User: The target is a PH domain-containing protein from Actinomycetes.

Target sequence: MKQKLHDALVTIATPLLNPGETPAATGRARVGKVSIARNAALAAASMVLSGGTVGMYAMNKAYYVLLTSERLLLLEAHWLTARPTAKIVGDIPRALLSIEDVKRAVMTSVTLSISGEDKGLLLKYPTFDREGAELLLKAFGVAPSLTN

Starting nanobody, numbered sequentially along its chain: QVQLVESGGGLVQPGGSLRLSCAASGSISSISLMGWYRQAPGKQRELVAHITLSGSTNYADSVKGRFTISRDNAKNTVYLQMNSLKPEDTAVYYCNEEGYKMNWETYRTTKLSDSWGQGTQVTVSS

A model of the two together, with the target as the first chain:
Amino acid sequence: MKQKLHDALVTIATPLLNPGETPAATGRARVGKVSIARNAALAAASMVLSGGTVGMYAMNKAYYVLLTSERLLLLEAHWLTARPTAKIVGDIPRALLSIEDVKRAVMTSVTLSISGEDKGLLLKYPTFDREGAELLLKAFGVAPSLTN
Amino acid sequence: QVQLVESGGGLVQPGGSLRLSCAASGSISSISLMGWYRQAPGKQRELVAHITLSGSTNYADSVKGRFTISRDNAKNTVYLQMNSLKPEDTAVYYCNEEGYKMNWETYRTTKLSDSWGQGTQVTVSS
Repeated sequence: MKQKLHDALVTIATPLLNPGETPAATGRARVGKVSIARNAALAAASMVLSGGTVGMYAMNKAYYVLLTSERLLLLEAHWLTARPTAKIVGDIPRALLSIEDVKRAVMTSVTLSISGEDKGLLLKYPTFDREGAELLLKAFGVAPSLTN
Repeated sequence: QVQLVESGGGLVQPGGSLRLSCAASGSISSISLMGWYRQAPGKQRELVAHITLSGSTNYADSVKGRFTISRDNAKNTVYLQMNSLKPEDTAVYYCNEEGYKMNWETYRTTKLSDSWGQGTQVTVSS
């Protein structure tokens, strides 16, 4: 994400953070939900049965994605300027999240699983914010593609 | 309600090992985060390690490589294996369980439980 947008996001978000909570990754992505696993007693532990967000999960508009030391925040963009606002749309403890899938194609898609849920969070980063996706992945200990 | 029963604390020499156990009972959420916190006299309670139902772990930097958290979901029991103990590890160790509910319309979580054990003393003394 461009340095000016990163700085704006961190600035607007800082008053919303708890004491000692620090930013870890910034970006802008389209957000949706996907099915992760329908684990019955003897089935595989985790499986994406469909990548479908169509008809059941409308992809919302792009949000500013802020991962902190404590949580994942989704913040709304201003309707006119597209700059970050202080409006939190999503708030999920970081400790509940794991990287389920990564697809590095024209867009970078990251699927986050939530412990105890059969659905996951799908983040689609545009090509020009591939860096935002890689910062998120690095925070979860996933190696960058540059290590081919 | 979630009830937590801790065991395994005690006195040990530097370099020694201890294994803490925490058994959870009651209404445990499908989204459950269990972990260990510690508090030394005159200091703030701090996270040591936590683990999700899926087995994802997180550790304080001060214990990485020395402590291992694990979870037996069938028994709803969490363990903390503490190796290479140092005098600075001396504290009361508390087990914690946090239960959550996910709202998929807003991408927000709601905390359903935040339960604590009574604590177990760990003393590392030469």

Reply: All structures and binding effects here are computed estimates, with no experimental test behind them.

User: What happens with isoleucine 31 to glutamate and threonine 109 to isoleucine? In CDR1, Ile31 rests on the target's Leu96, Gly116 and Glu117. In CDR3, Thr109 pairs backbones with target Asp91 and touches Ile92 and Pro93.

Reply: Predicted binding is much weaker, and no reliable pose emerges. The new glutamate may repel the target's Glu117, although either replacement could be responsible. The starting design remains the baseline.

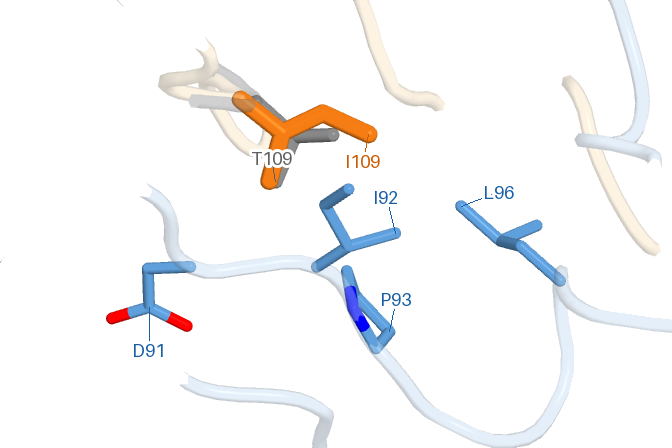
Threonine 109 to isoleucine, with the old side chain gray, the new one orange, and target Asp91, Ile92, Pro93 and Leu96 blue. Dashes in these pictures mark polar contacts in a single prediction; some don't hold up in repeat predictions, and the text doesn't count them.

User: How about serine 30 to leucine, threonine 52 to methionine, tryptophan 104 to valine and threonine 109 to tryptophan? Ser30 grazes the target's Ser115, which Thr52 in CDR2 also touches. Trp104 lies against target Lys33, Ile114 and Lys119 through Leu121, and hydrogen bonds to Glu117.

Reply: Computed binding goes down sharply, and the model cannot place the nanobody with confidence. A bulky ring at binder position 109 might crowd the backbone pairing, but four replacements leave the cause open.

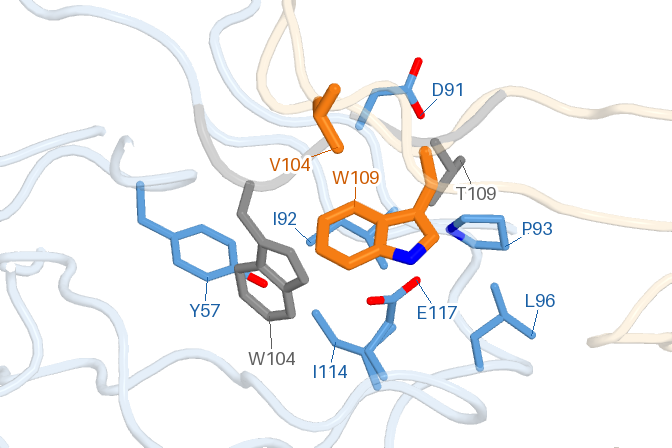
Threonine 109 to tryptophan and tryptophan 104 to valine, near target Asp91, Ile92, Ile114 and Glu117.

User: And leucine 33 to valine with arginine 108 to phenylalanine? Leu33 touches the target's helical Ala95, while Arg108 contacts target Ile88 and Gly90 and hydrogen bonds to the Ile88 backbone.

Reply: This design is predicted to bind worse. Phe108 spreads along target Ile88 through Asp91 but loses the hydrogen bond, and the shorter Val33 only brushes Leu96. The added packing apparently does not repay those losses.

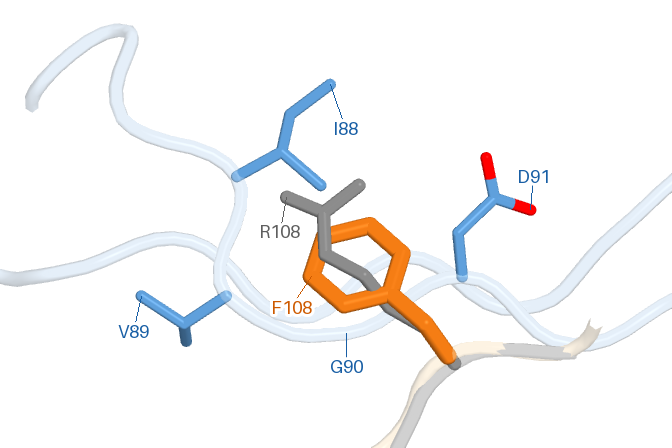
Arginine 108 to phenylalanine, beside target Ile88 through Asp91.

User: What about isoleucine 31 to asparagine, histidine 50 to tryptophan, tryptophan 104 to asparagine and threonine 109 to histidine? His50 sits against the target's Ala95, and the others have their starting contacts.

Reply: The design underperforms badly in silico. Asn31 hydrogen bonds to target Ser115 and Glu117, Trp50 stays on Ala95, and His109 keeps the Asp91 pairing. Asn104 makes only a backbone bond to Lys33, while the binder's Met102 leaves target Ile114 and its Tyr107 leaves Val31. Lost nonpolar packing across CDR3 may outweigh the new polar contacts.

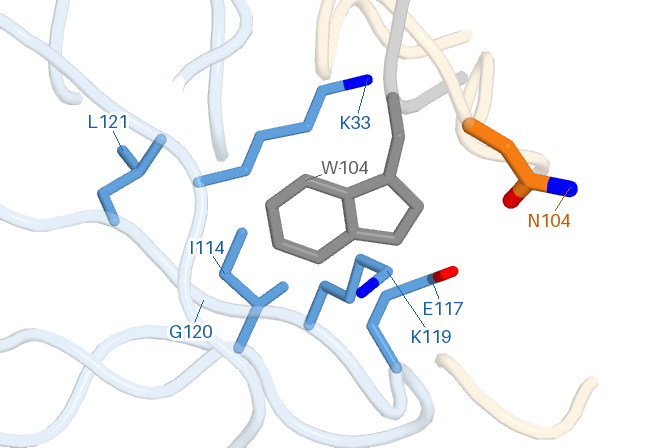
Tryptophan 104 to asparagine, among target Lys33, Ile114, Glu117 and Leu121.

User: Suppose it is threonine 52 to tyrosine, at the target's Ser115, and arginine 108 to valine, at its Ile88 and Gly90?

Reply: The pair is predicted to be strongly deleterious. Tyr52 gains a hydrogen bond to the target's Ala95 backbone, but the binder's Leu33 loses that same alanine, perhaps displaced by the ring. Val108 touches only Gly90, and its short, nonpolar side chain cannot supply the bond to Ile88.

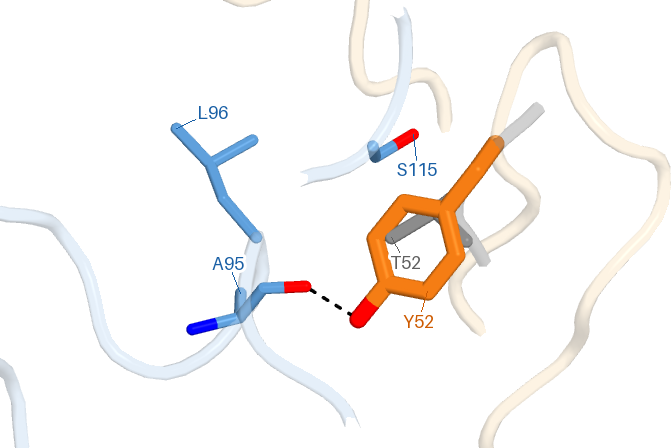
Threonine 52 to tyrosine, near target Ala95, Leu96 and Ser115.

User: Consider leucine 33 to valine, leucine 53 to proline, serine 56 to aspartate and tyrosine 107 to histidine. On the target, Leu33 meets Ala95, Leu53 skims Ser115, and Ser56 hydrogen bonds to Ser98. Tyr107 nestles against Val31, Leu74 and Leu121 and pairs backbones with Asp91.

Reply: Predicted binding is far weaker, with no dependable pose. Histidine is probably too polar for that hydrophobic patch, and proline could distort CDR2, but neither is tested alone.

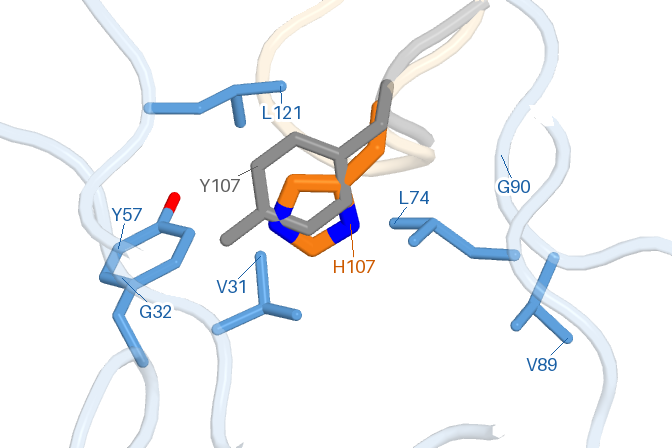
Tyrosine 107 to histidine, near target Val31, Leu74 and Leu121.

User: What comes of isoleucine 31 to glutamine, methionine 102 to valine, threonine 106 to tryptophan and tyrosine 107 to serine? Met102 contacts the target's Ile92, Ile114 and Glu117, and Thr106 lightly touches its Val89 and Gly90. Ile31 and Tyr107 sit as before.

Reply: Computed binding goes down steeply, and the arrangement of the complex is uncertain. Shrinking both Met102 and Tyr107 plausibly strips away much of the binder's hydrophobic contact.

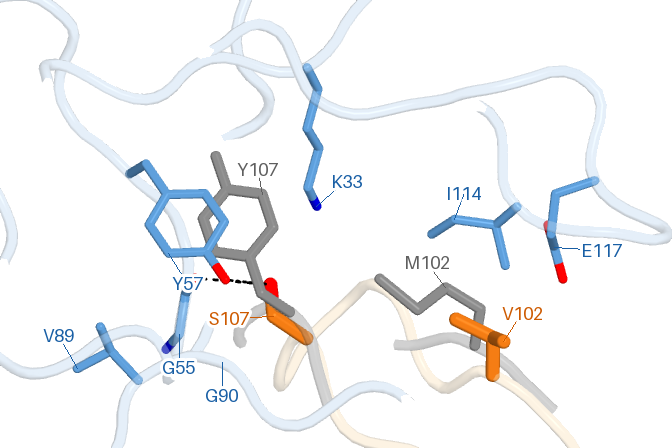
Tyrosine 107 to serine and methionine 102 to valine, near target Val89, Gly90, Ile114 and Glu117.

User: How do threonine 52 to isoleucine, threonine 106 to serine and tyrosine 107 to isoleucine fare? The old residues face the target's Ser115, its Val89 and Gly90, and its hydrophobic patch, respectively.

Reply: They are predicted to be about neutral, so the baseline stays. Ile107 keeps the backbone pairing and fits against target Leu74, Gly90, Ile92 and Leu121. Ile52 adds contact with Leu96, while Ser106 remains peripheral. This suggests that binder position 107 needs hydrophobic bulk more than a ring.

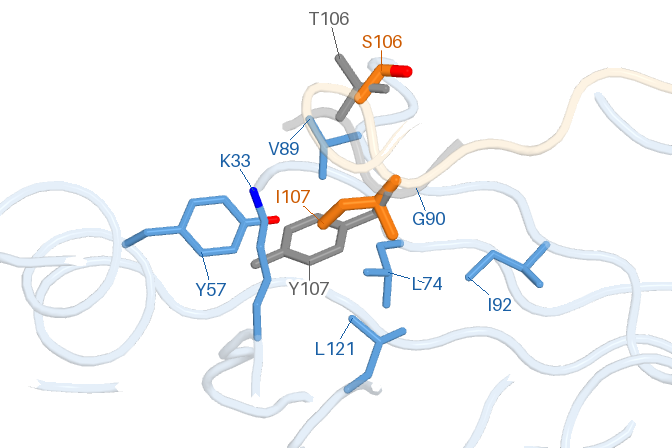
Tyrosine 107 to isoleucine and threonine 106 to serine, near target Leu74, Gly90, Ile92 and Leu121.

User: What of leucine 33 to phenylalanine, leucine 53 to isoleucine and serine 56 to valine? Their present target partners are Ala95, Ser115 and Ser98, in that order.

Reply: This design underperforms the baseline in silico. Phe33 covers target Pro93, Ala95 and Leu96, and Ile53 changes little. Val56 cannot hydrogen bond to Ser98, and the binder's Met102 slips off Glu117. Those losses may cost more than the ring adds.

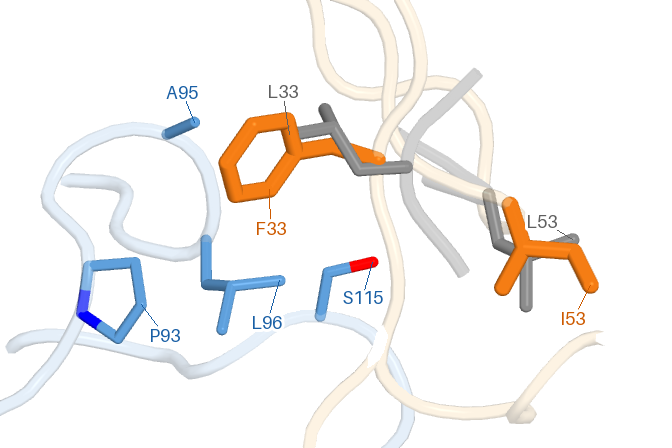
Leucine 33 to phenylalanine and leucine 53 to isoleucine, near target Pro93, Ala95, Leu96 and Ser115.

User: And isoleucine 31 to arginine with threonine 106 to asparagine? Ile31 lies on the target's Leu96, Gly116 and Glu117, and Thr106 at the edge of its Val89 and Gly90.

Reply: Predicted binding is stronger, and both replacements enter the baseline. Their own contacts do not explain it: Arg31 has no persistent partner, and Asn106 stays marginal. The binder's Ser32 and Met102 gain backbone hydrogen bonds to target Ser115 and Glu117, respectively, while Trp104 lets go of Glu117. A better fit against that target loop may be the reason.

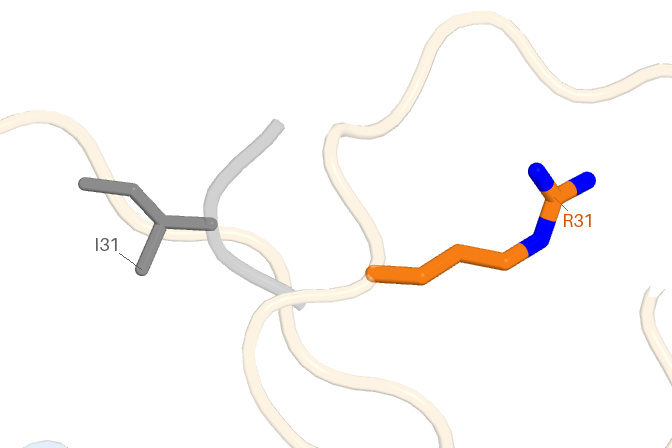
Isoleucine 31 to arginine, with the old binder laid onto the new pose and no target residue near enough to draw.

User: What follows from serine 56 to asparagine, tyrosine 100 to arginine and arginine 108 to tyrosine? Ser56 bonds to the target's Ser98, and Tyr100 rests on its Pro93 and Leu96. Arg108 now touches target Asp91 and still bonds to Ile88.

Reply: The design is predicted to bind better and becomes the baseline. Asn56 hydrogen bonds to the target backbone at Ala95 and Leu97, and Arg100 preserves the old packing. Tyr108 lies along target Ile88 through Asp91 and, unlike phenylalanine, keeps the Ile88 bond. The binder's Arg31 now forms a salt bridge with Glu117 and bonds to the Gly116 backbone, though Ser32 leaves Ser115. The added polar links probably help, but no single replacement can take the credit.

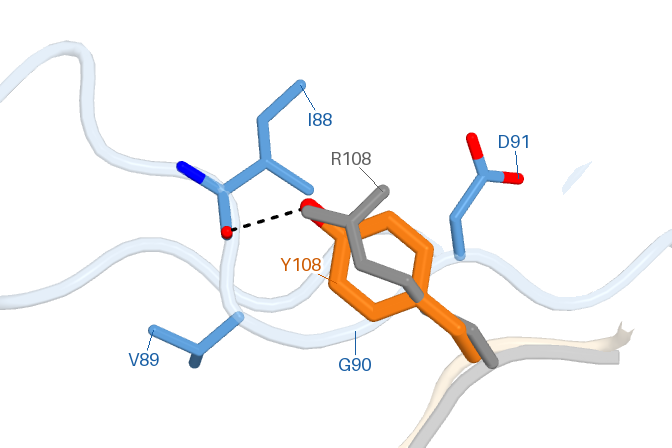
Arginine 108 to tyrosine, alongside target Ile88 through Asp91.

User: What about glutamate 98 to glutamine, tryptophan 104 to glutamate, tyrosine 107 to phenylalanine and tyrosine 108 to arginine? Glu98 has no lasting target contact. Trp104 covers target Lys33, Ile114 and Lys119 through Leu121, Tyr107 meets Val31, Lys33, Leu74 and Leu121, and Tyr108 follows Ile88 through Asp91.

Reply: Computed binding goes up, and all four are carried forward. Phe107 extends its contacts to target Gly32, Ala58 and Tyr63, and Arg108 retains the Ile88 bond. Gln98 still has no steady partner. Glu104 keeps only a backbone bond to target Lys33, which the binder's Asn103 and Met102 now engage too. Losing the hydroxyl may let the ring at 107 settle deeper, and the tryptophan's broad packing appears dispensable in this setting.

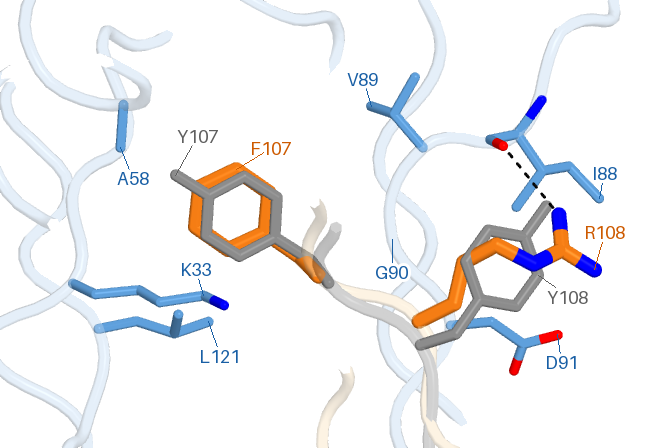
Tyrosine 107 to phenylalanine and tyrosine 108 to arginine, near target Lys33, Ala58, Ile88 through Asp91 and Leu121.

User: How about arginine 100 to methionine, asparagine 103 to threonine, phenylalanine 107 to tyrosine and arginine 108 to asparagine? On the target, Arg100 touches Pro93 and Leu96, Asn103 bonds to Lys33, Phe107 fills the hydrophobic patch, and Arg108 holds Ile88.

Reply: The set is predicted to be highly deleterious and yields no trustworthy pose. Earlier baselines accommodate Tyr107, so it is unlikely to be the whole cause. Removing two arginines and altering the loop at Asn103 may also matter.

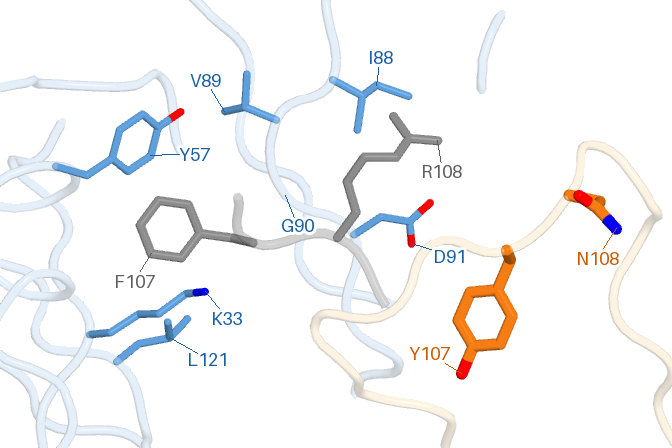
Phenylalanine 107 to tyrosine and arginine 108 to asparagine, laid onto the earlier design's pose near target Lys33, Ile88 through Asp91 and Leu121.

User: And asparagine 56 to histidine with lysine 101 to asparagine? Asn56 bonds to the target backbone at Ala95 and Leu97, while Lys101 just reaches target Glu117.

Reply: Predicted binding is weaker. His56 trades those backbone bonds for a bond to target Ser98, and Asn101 remains marginal. The binder's Thr52 loses Leu96, and its Arg108 no longer packs against Ile88 and Val89. The amide likely suits the target backbone better than the ring does.

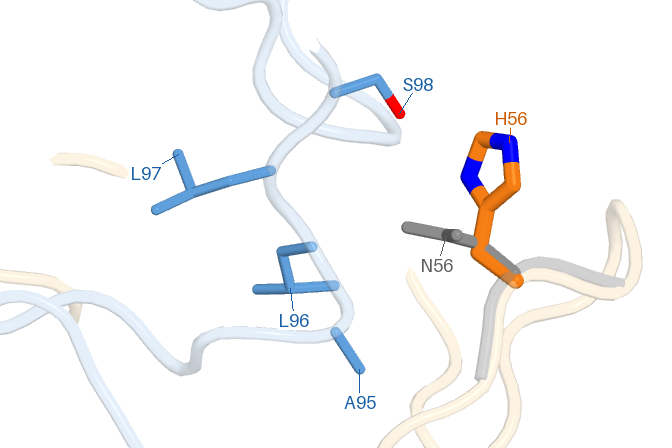
Asparagine 56 to histidine, beside target Ala95 through Ser98.

User: What happens with arginine 31 to proline and threonine 109 to proline? Arg31 engages the target's Gly116 and Glu117, and Thr109 bonds to its Asp91 backbone and touches Ile92.

Reply: This design is predicted to bind worse. Pro31 has no stable contact, although the binder's Lys101 takes up a salt bridge with Glu117. Pro109 still touches Ile92 but loses the Asp91 bonds. Proline lacks a backbone NH, which probably breaks the strand pairing.

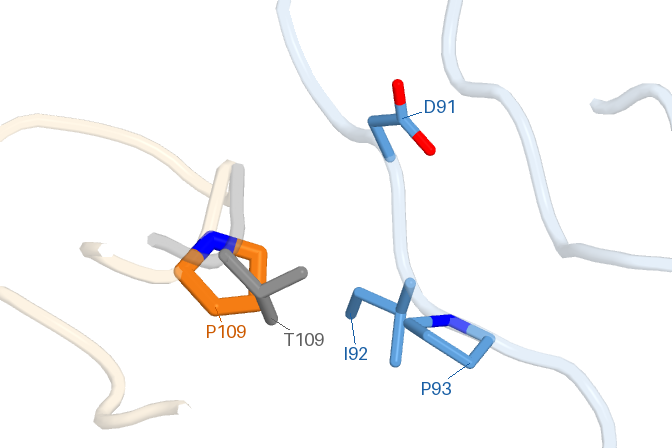
Threonine 109 to proline, beside target Asp91, Ile92 and Pro93.

User: Which design is best overall, and what does this target want?

Reply: It is the baseline that introduces Phe107, with a confident modeled interface and far stronger predicted binding than the start.

Its sequence: QVQLVESGGGLVQPGGSLRLSCAASGSISSRSLMGWYRQAPGKQRELVAHITLSGNTNYADSVKGRFTISRDNAKNTVYLQMNSLKPEDTAVYYCNEQGRKMNEENFRTTKLSDSWGQGTQVTVSS

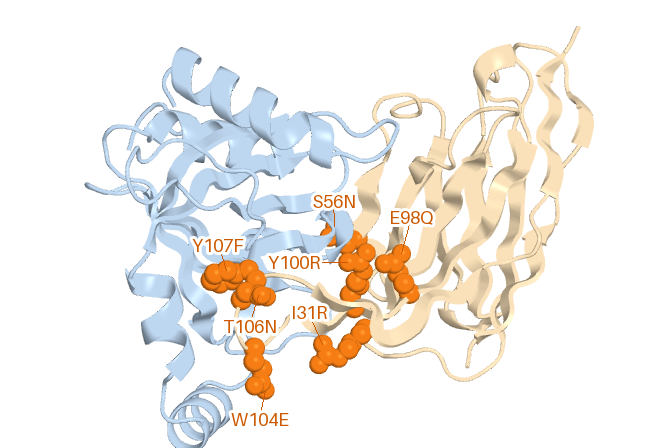
The whole final complex, with the target pale blue, the binder pale orange and side chains that differ from the start as orange spheres.

The predictions favor a CDR3 that pairs backbones with the target's Val89 and Asp91 through binder positions 107 and 109, with threonine retained at 109. Position 107 suits a large hydrophobic side chain, phenylalanine in the best design, against target Val31, Leu74 and Leu121. Position 108 suits a long hydrogen bond donor, arginine or tyrosine, that reaches the Ile88 backbone.

Around that core, they favor binder Met102 against target Ile114, backbone bonds from CDR3 to target Lys33, and binder Arg31 facing Glu117. Leu33 and Arg100 of the binder cover target Pro93 and Leu96, while its Asn56 bonds to the backbone at Ala95 and Leu97.

Since replacements always come in groups, individual preferences remain inferences. The predictions argue against small or strongly polar residues at binder position 107, proline at 109, an acid at 31, and side chains at 56 or 108 that cannot hydrogen bond.